Engineer: The target is a LuxR C-terminal-related transcriptional regulator from Priestia: MDQKEELLIGIENVLCLASDLVKEVDRLERVEEECKFLKEQLFLHQFTEPERKVFTLALDGHSVSEMEKILFKGRSTIKKQRQSIMRKLQVSSMQEAIQKMREICSNMYSENGIFSYESRRDFI

The starting nanobody, numbered sequentially along its chain, is: QVQLVESGGGLVQPGGSLRLSCAASGSSFRLALMGWYRQAPGEQRESVASMFDTGDTIYADSVKGRFTISRDNAKNTVALQMNSLKPEDTAVYYCHASSSRRGVRLSYWGQGTQVTVSS

Folding the sequences together gives this model.
């Protein structure tokens, strides 16, 4: 009787701890997602509204032809916005621009769960 | 999987108003672009209004000043307030949402809601 009861209490305690851990993992995942979103918004803040639209569509993988239809803008206007983005970021392609955003937005949590001190200088 | 549920279509007289609403259910991650397309009989589907998760908006010239898009990023909902409706606005209106994951664009469409503007 007492040995079975002690075992059942122990099992119940482990299940409660497991449930609490799952809840905490879910909470941390939501916080990480919100943090990534906020870093992306801060990065995009350096651009004008037309530039943000073009950059966001490029991140989504849209071609220039698709951007023309979505933005109701001509090809030359879209190419000028892309050139302005590249000039502001001091890069030579939109792929490099996208990579720069990904590097800045990911570096705080890289490798070991401790904030990386190396990556934030370009953002500020 | 993300599913889009539209509401708010109907019949209205010229000069009237309607409000379309669309809710994205399924995933909790943010959708980069949400908006509305329309298709009149015999025509191709065209973009009407879109809103980025940044708050930036896009409107077709034919609806500027009459239609207003809004979204709630936390609930992944988008609405279209349509004022001063004209017979030319008669179409099936589709909710659209997109996001990108590791370079793969994910695109979602609602089933459409009819808007009819006639006297």
């Amino acid at each position: 009787m007492d040995q079975k009861e002690e075992l059942l209490i122990g099992i119940e305690n482990v299940l409660c701890l497991a449930s609490d851990l799952v809840k905490e993992v879910d909470r941390l995942e939501r916080v990480e997602e919100e943090c990534k979103f906020l870093k992306e918004q801060l990065f995009l803040h350096q651009f004008t509204e037309p530039e943000r639209k073009v950059f966001t569509l490029a991140l989504d993988g849209h071609s220039v032809s698709e951007m023309e239809k979505i933005l109701f803008k001509g090809r030359s206007t879209i190419k000028k916005q892309r050139q302005s983005i590249m000039r502001k970021l001091q890069v030579s392609s939109m792929q490099e621009a996208i990579q720069k955003m990904r590097e800045i937005c990911s570096n705080m949590y890289s490798e070991n769960g401790i904030f990386s001190y190396e990556s934030r200088r370009d953002f500020i | 999987q993300v599913q889009l549920v539209e509401s708010g279509g109907g019949l209205v007289q010229p000069g009237g108003s309607l409000r379309l609403s669309c809710a994205a259910s399924g995933s909790s991650f943010r959708l980069a672009l949400m908006g509305w397309y329309r298709q009149a009989p015999g025509e191709q589907r065209e973009s009407v209004a879109s809103m980025f998760d940044t708050g930036d908006t896009i409107y077709a010239d034919s609806v500027k000043g009459r239609f207003t898009i809004s979204r709630d990023n936390a609930k992944n909902t988008v609405a279209l307030q349509m004022n001063s409706l004209k017979p030319e606005d008669t179409a099936v209106y589709y909710c659209h949402a997109s996001s990108s994951r590791r370079g793969v664009r994910l695109s979602y469409w609602g089933q459409g809601t009819q808007v009819t503007v006639s006297s």

Analyst: All structures and binding effects here are computed, not measured.

Engineer: Binder L33 in CDR1 grazes target L57 and I70, while R105 in CDR3 rests on target H62 and salt-bridges E66. Is predicted binding better after L33F and R105T?

Analyst: No, it's worse, and no reliable pose emerges. Threonine cannot supply the salt bridge, though the bulkier phenylalanine may also matter.

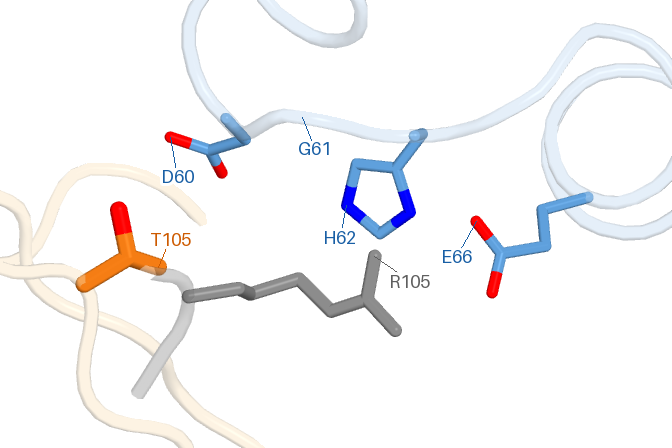
R105T overlaid on the starting pose near target D60, H62 and E66, with the old side chain gray, the new one orange and target residues blue. Throughout, dashed lines are the polar contacts of just the one model drawn; the text goes by what most predictions agree on, which may be fewer bonds.

Engineer: In CDR2, T54 skims target Q41 and L44, and I58 lies against K53, I70, L71 and F72. What do T54N and I58N do to predicted affinity?

Analyst: They raise it, making this variant the running best. N54 meets target F37, and N58 hydrogen-bonds to K53 while staying against L71 and F72. An amide may suit that partly polar spot, but neither swap is isolated.

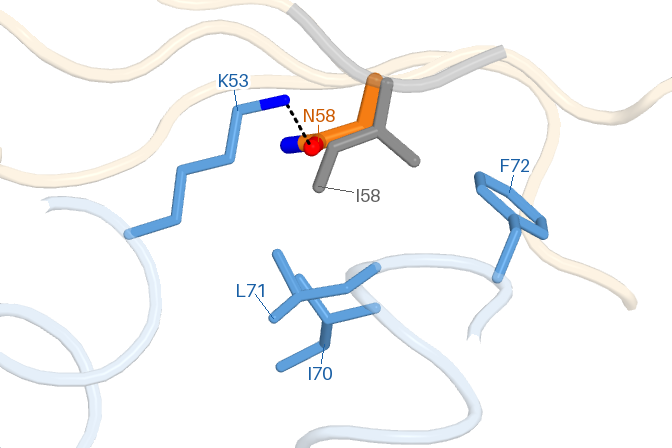
I58N beside target K53, I70, L71 and F72.

Engineer: S99 in CDR3 brushes target D60, and R105 now also hydrogen-bonds to H62. Which direction does modelled binding move with S99Y and R105H?

Analyst: Downward. Y99 only grazes target K36. H105 touches H62 and bonds to D60's backbone, but the E66 salt bridge is gone, a plausible cost.

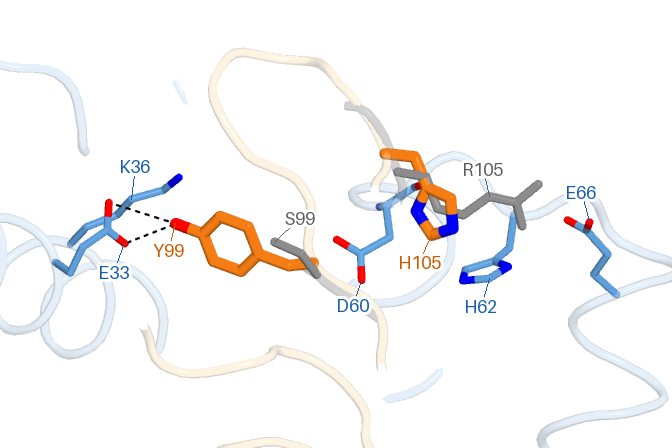
R105H and S99Y near target K36, D60, H62 and E66.

Engineer: L33 now sits against target I70, and R105 holds H62 and E66. Is binding expected to improve with L33V and R105S?

Analyst: No, it's far worse, with no dependable pose. Both side chains shrink, so both may fall short of their partners.

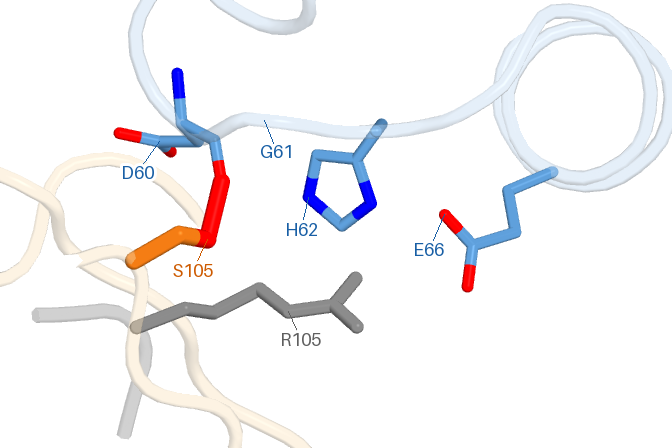
R105S near target D60, H62 and E66.

Engineer: R30 in CDR1 pairs with target E34 and leans on F37. What does R30K do to predicted affinity, together with R105F at the H62 and E66 contact?

Analyst: Lowers it sharply, and the binder's placement is uncertain. Lysine keeps its charge but reaches less far, while phenylalanine offers E66 no charge at all.

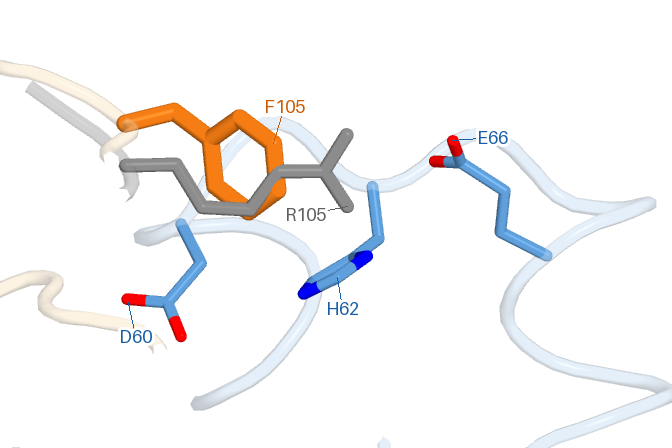
R105F near target D60, H62 and E66.

Engineer: F52 in CDR2 nestles against target K53, T56, L57 and L71. Where does modelled binding go with F52I plus that same R105F?

Analyst: Far down, again without a trustworthy pose. Losing a broad ring and a salt bridge may weaken separate anchors.

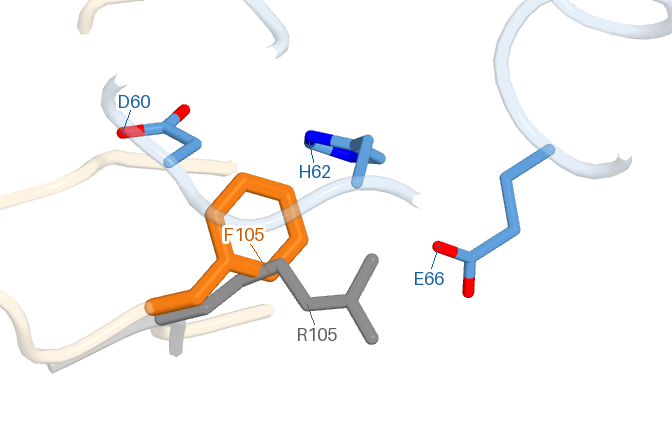
R105F overlaid on the running best's pose near target D60, H62 and E66.

Engineer: R30 contacts target E34 and F37, and N58 bonds to K53. Is predicted binding better after R30W and N58D?

Analyst: No, much worse. W30 keeps F37 but loses E34, while D58 gains a salt bridge to K53. That gain may not repay the lost pairing, or the cost of placing a charge beside nonpolar L71 and F72.

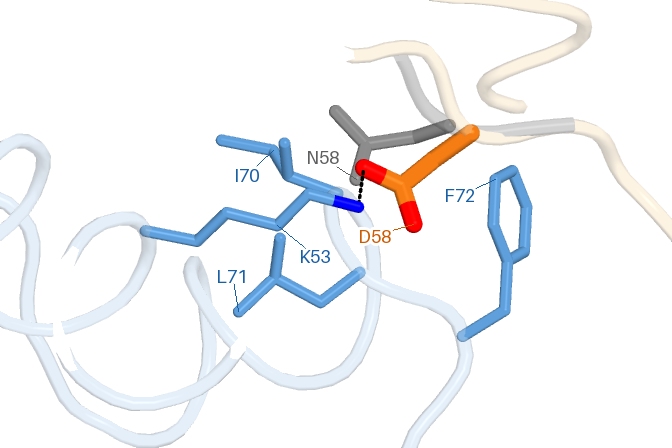
N58D beside target K53, L71 and F72.

Engineer: D56 in CDR2 salt-bridges target R52 and touches K53 and the like-charged E49. L33 rests on I70. What do L33D and D56Y do to expected affinity?

Analyst: They cut it heavily, leaving no credible pose. An acid beside isoleucine is probably unfavorable, and tyrosine gives up the charge pairing with R52.

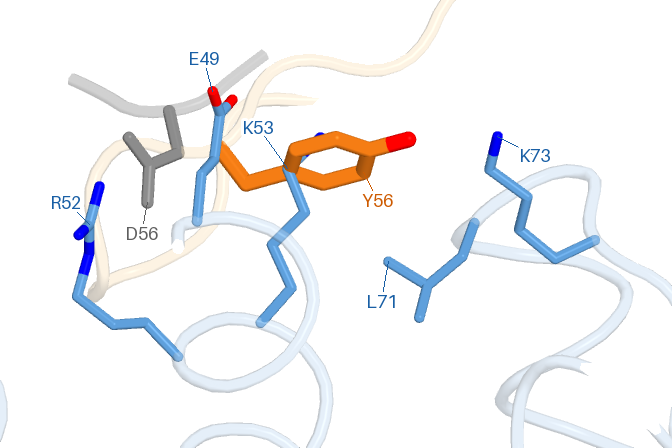
D56Y overlaid on the running best's pose near target E49, R52 and K53.

Engineer: T57 in CDR2 bonds to target K53 through its backbone. Which way does predicted binding move with T57V and R105F, which replaces E66's partner?

Analyst: Steeply downward, with the pose unresolved. Valine could still make a backbone bond, so suspicion falls on R105F, shared with other large drops.

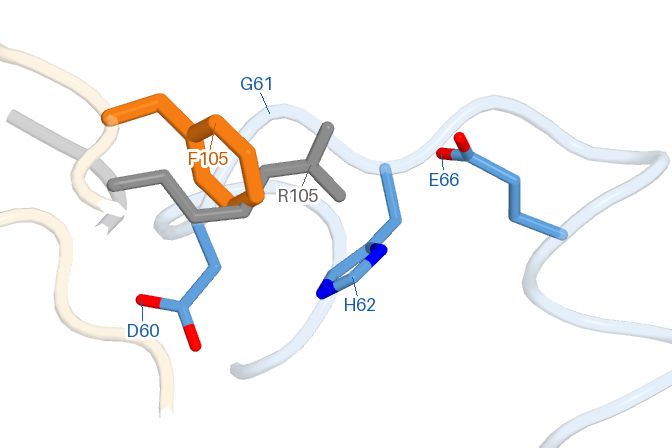
R105F near target D60, G61, H62 and E66.

Engineer: S100 in CDR3 touches target D60 and bonds to it through the backbone, while D56 pairs with R52. Is modelled binding better after D56S and S100D?

Analyst: It's worse. S56 hydrogen-bonds to target E49 but gives up R52. D100 trades D60 for L59 and a salt bridge to the target's R102. The new contacts apparently don't make up for the old.

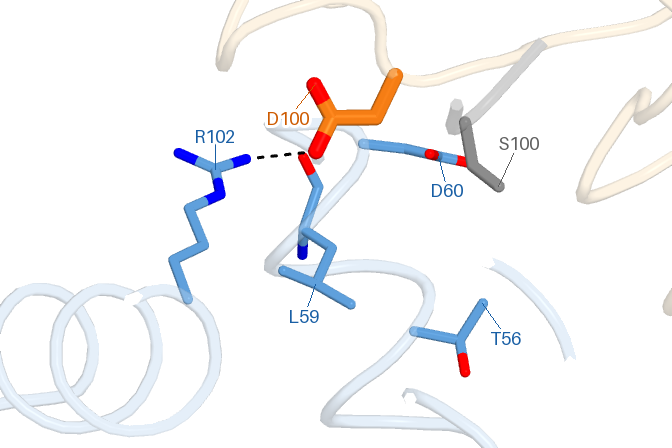
S100D near target L59, D60 and R102.

Engineer: What happens to predicted affinity with S99L and R105Y, replacing the light touch on target D60 and the hold on H62 and E66?

Analyst: It falls a long way, and no convincing pose appears. Tyrosine's hydroxyl may be a poor substitute for arginine's charge, though leucine could contribute.

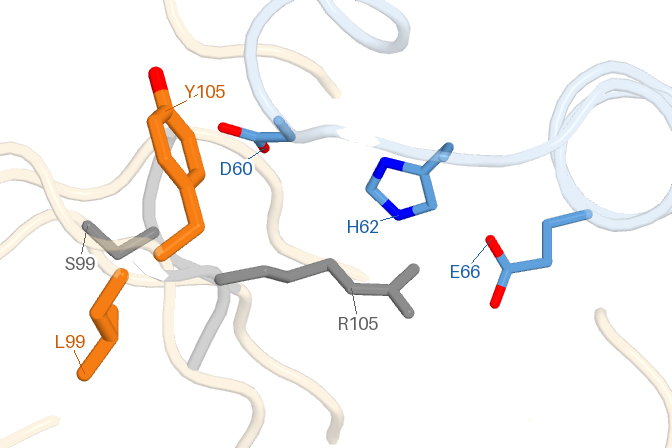
R105Y and S99L overlaid on the running best's pose near target D60, H62 and E66.

Engineer: L33 meets target I70, and N58 meets K53, L71 and F72. Which direction does expected binding take with L33F and N58L?

Analyst: Sharply downward, with no settled pose. Leucine cannot make the side-chain bond to K53, but the starting isoleucine was tolerated there, so crowding by F33 is also plausible.

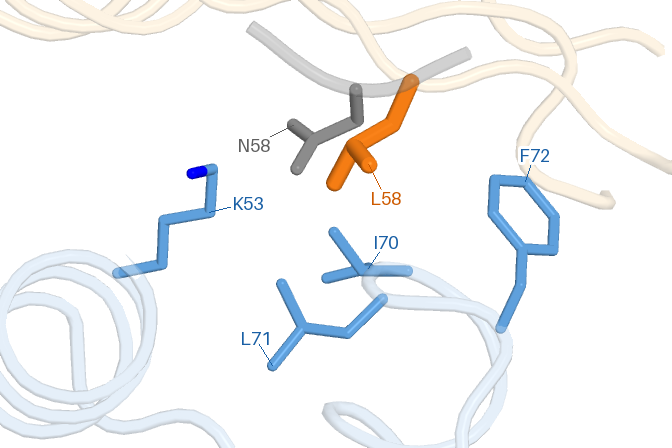
N58L near target K53, I70, L71 and F72.

Engineer: Is predicted binding better after D56Y and R105E, which replace the partners of target R52 and E66?

Analyst: No, worse. Y56 lies along target E49, R52 and K53 and hydrogen-bonds to R52. E105 makes no lasting contact, perhaps repelled by E66.

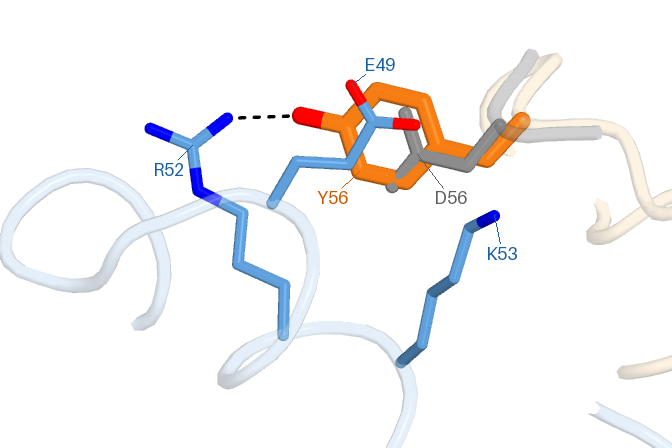
D56Y beside target E49, R52 and K53.

Engineer: D53 in CDR2 rests on target F37, and S99 brushes D60. What do D53S and S99G do to modelled affinity?

Analyst: They raise it, and both enter the running best. S53 and G99 only graze those partners, and N54 leaves F37, while S100 gains a hydrogen bond to D60. Removing an acid beside an aromatic ring may help, but the contacts don't settle it.

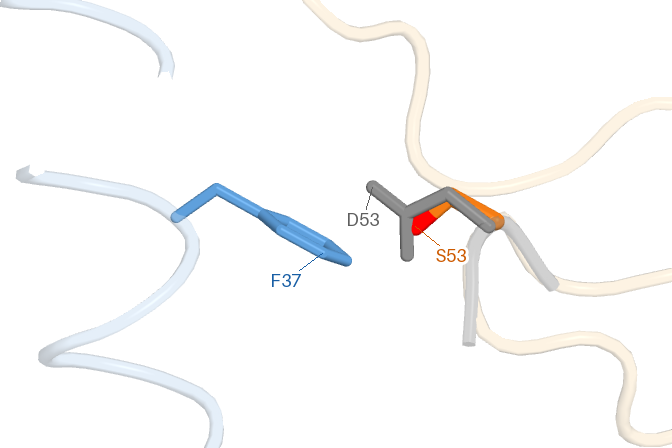
D53S beside target F37.

Engineer: F52 covers target K53, T56, L57 and L71, and S100 bonds to D60. Where does predicted binding move with F52I and S100Y?

Analyst: Far downward. I52 loses target L57 and L71. Y100 touches D60 and G61 but keeps only the backbone bond. The missing ring probably leaves that nonpolar patch poorly covered, though S100Y may share the cost.

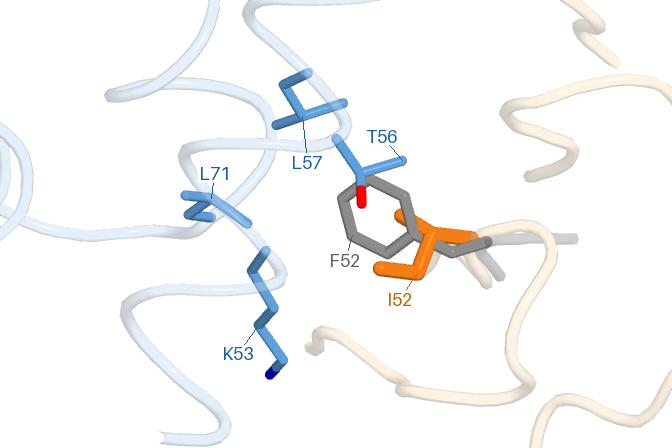
F52I near target K53, T56, L57 and L71.

Engineer: D56 pairs with target R52 beside E49 and K53, and G99 skims D60. Is binding expected to be better after D56E and G99R?

Analyst: Better, yes, so both are kept. E56 retains the R52 bridge, still close to E49, and R99 just grazes target E33. Binder L31 and S53 settle onto F37 and N54 bonds to Q41, although S100 loses its bonds to D60. A small shift in seating may explain the gain.

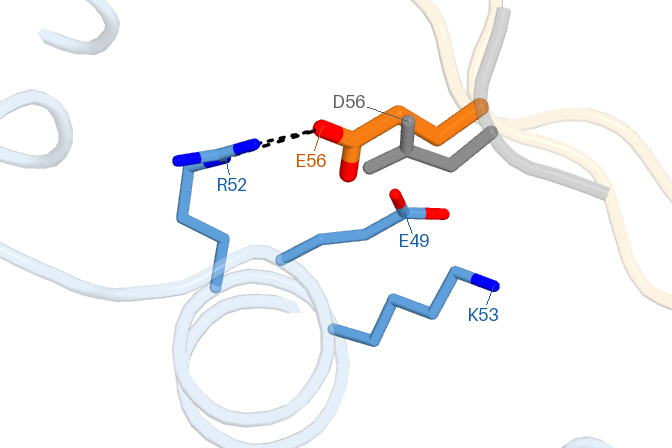
D56E beside target E49, R52 and K53.

Engineer: Which design is best overall?

Analyst: That one, carrying D53S, T54N, D56E, I58N and S99R. It is predicted to bind far better than the start, with a confidently modelled interface: QVQLVESGGGLVQPGGSLRLSCAASGSSFRLALMGWYRQAPGEQRESVASMFSNGETNYADSVKGRFTISRDNAKNTVALQMNSLKPEDTAVYYCHASRSRRGVRLSYWGQGTQVTVSS

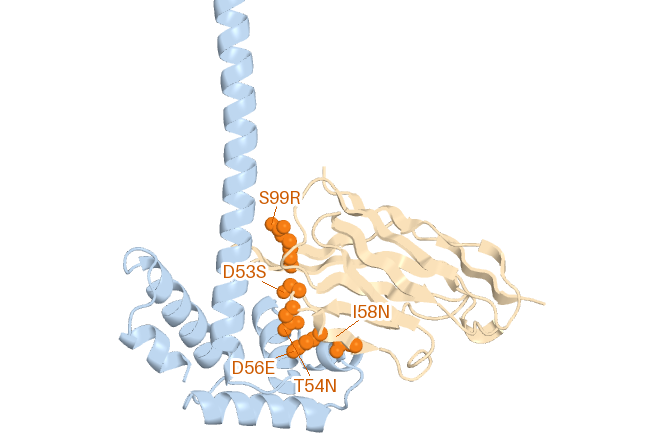
The final complex, with the target pale blue, the binder pale orange and side chains that differ from the start as orange spheres.

Engineer: What does this target want from a binder?

Analyst: The predictions favor complementary charges: binder R30 for target E34, R105 for E66 and H62, and an acid at 56 for R52. They favor an aromatic F52 against target T56, L57 and L71, and leucine at 33 near I70. Neutral polar residues fit at binder 53, 54 and 58, facing target F37, Q41 and K53 respectively, with serine at 100 beside D60. Binder position 99 looks more permissive, appearing in improved variants as both glycine and arginine.

They disfavor replacing R105, R30 or L33, shrinking F52, or removing the acid at 56, even when new contacts form. Because every swap came paired with another, these preferences remain inferences.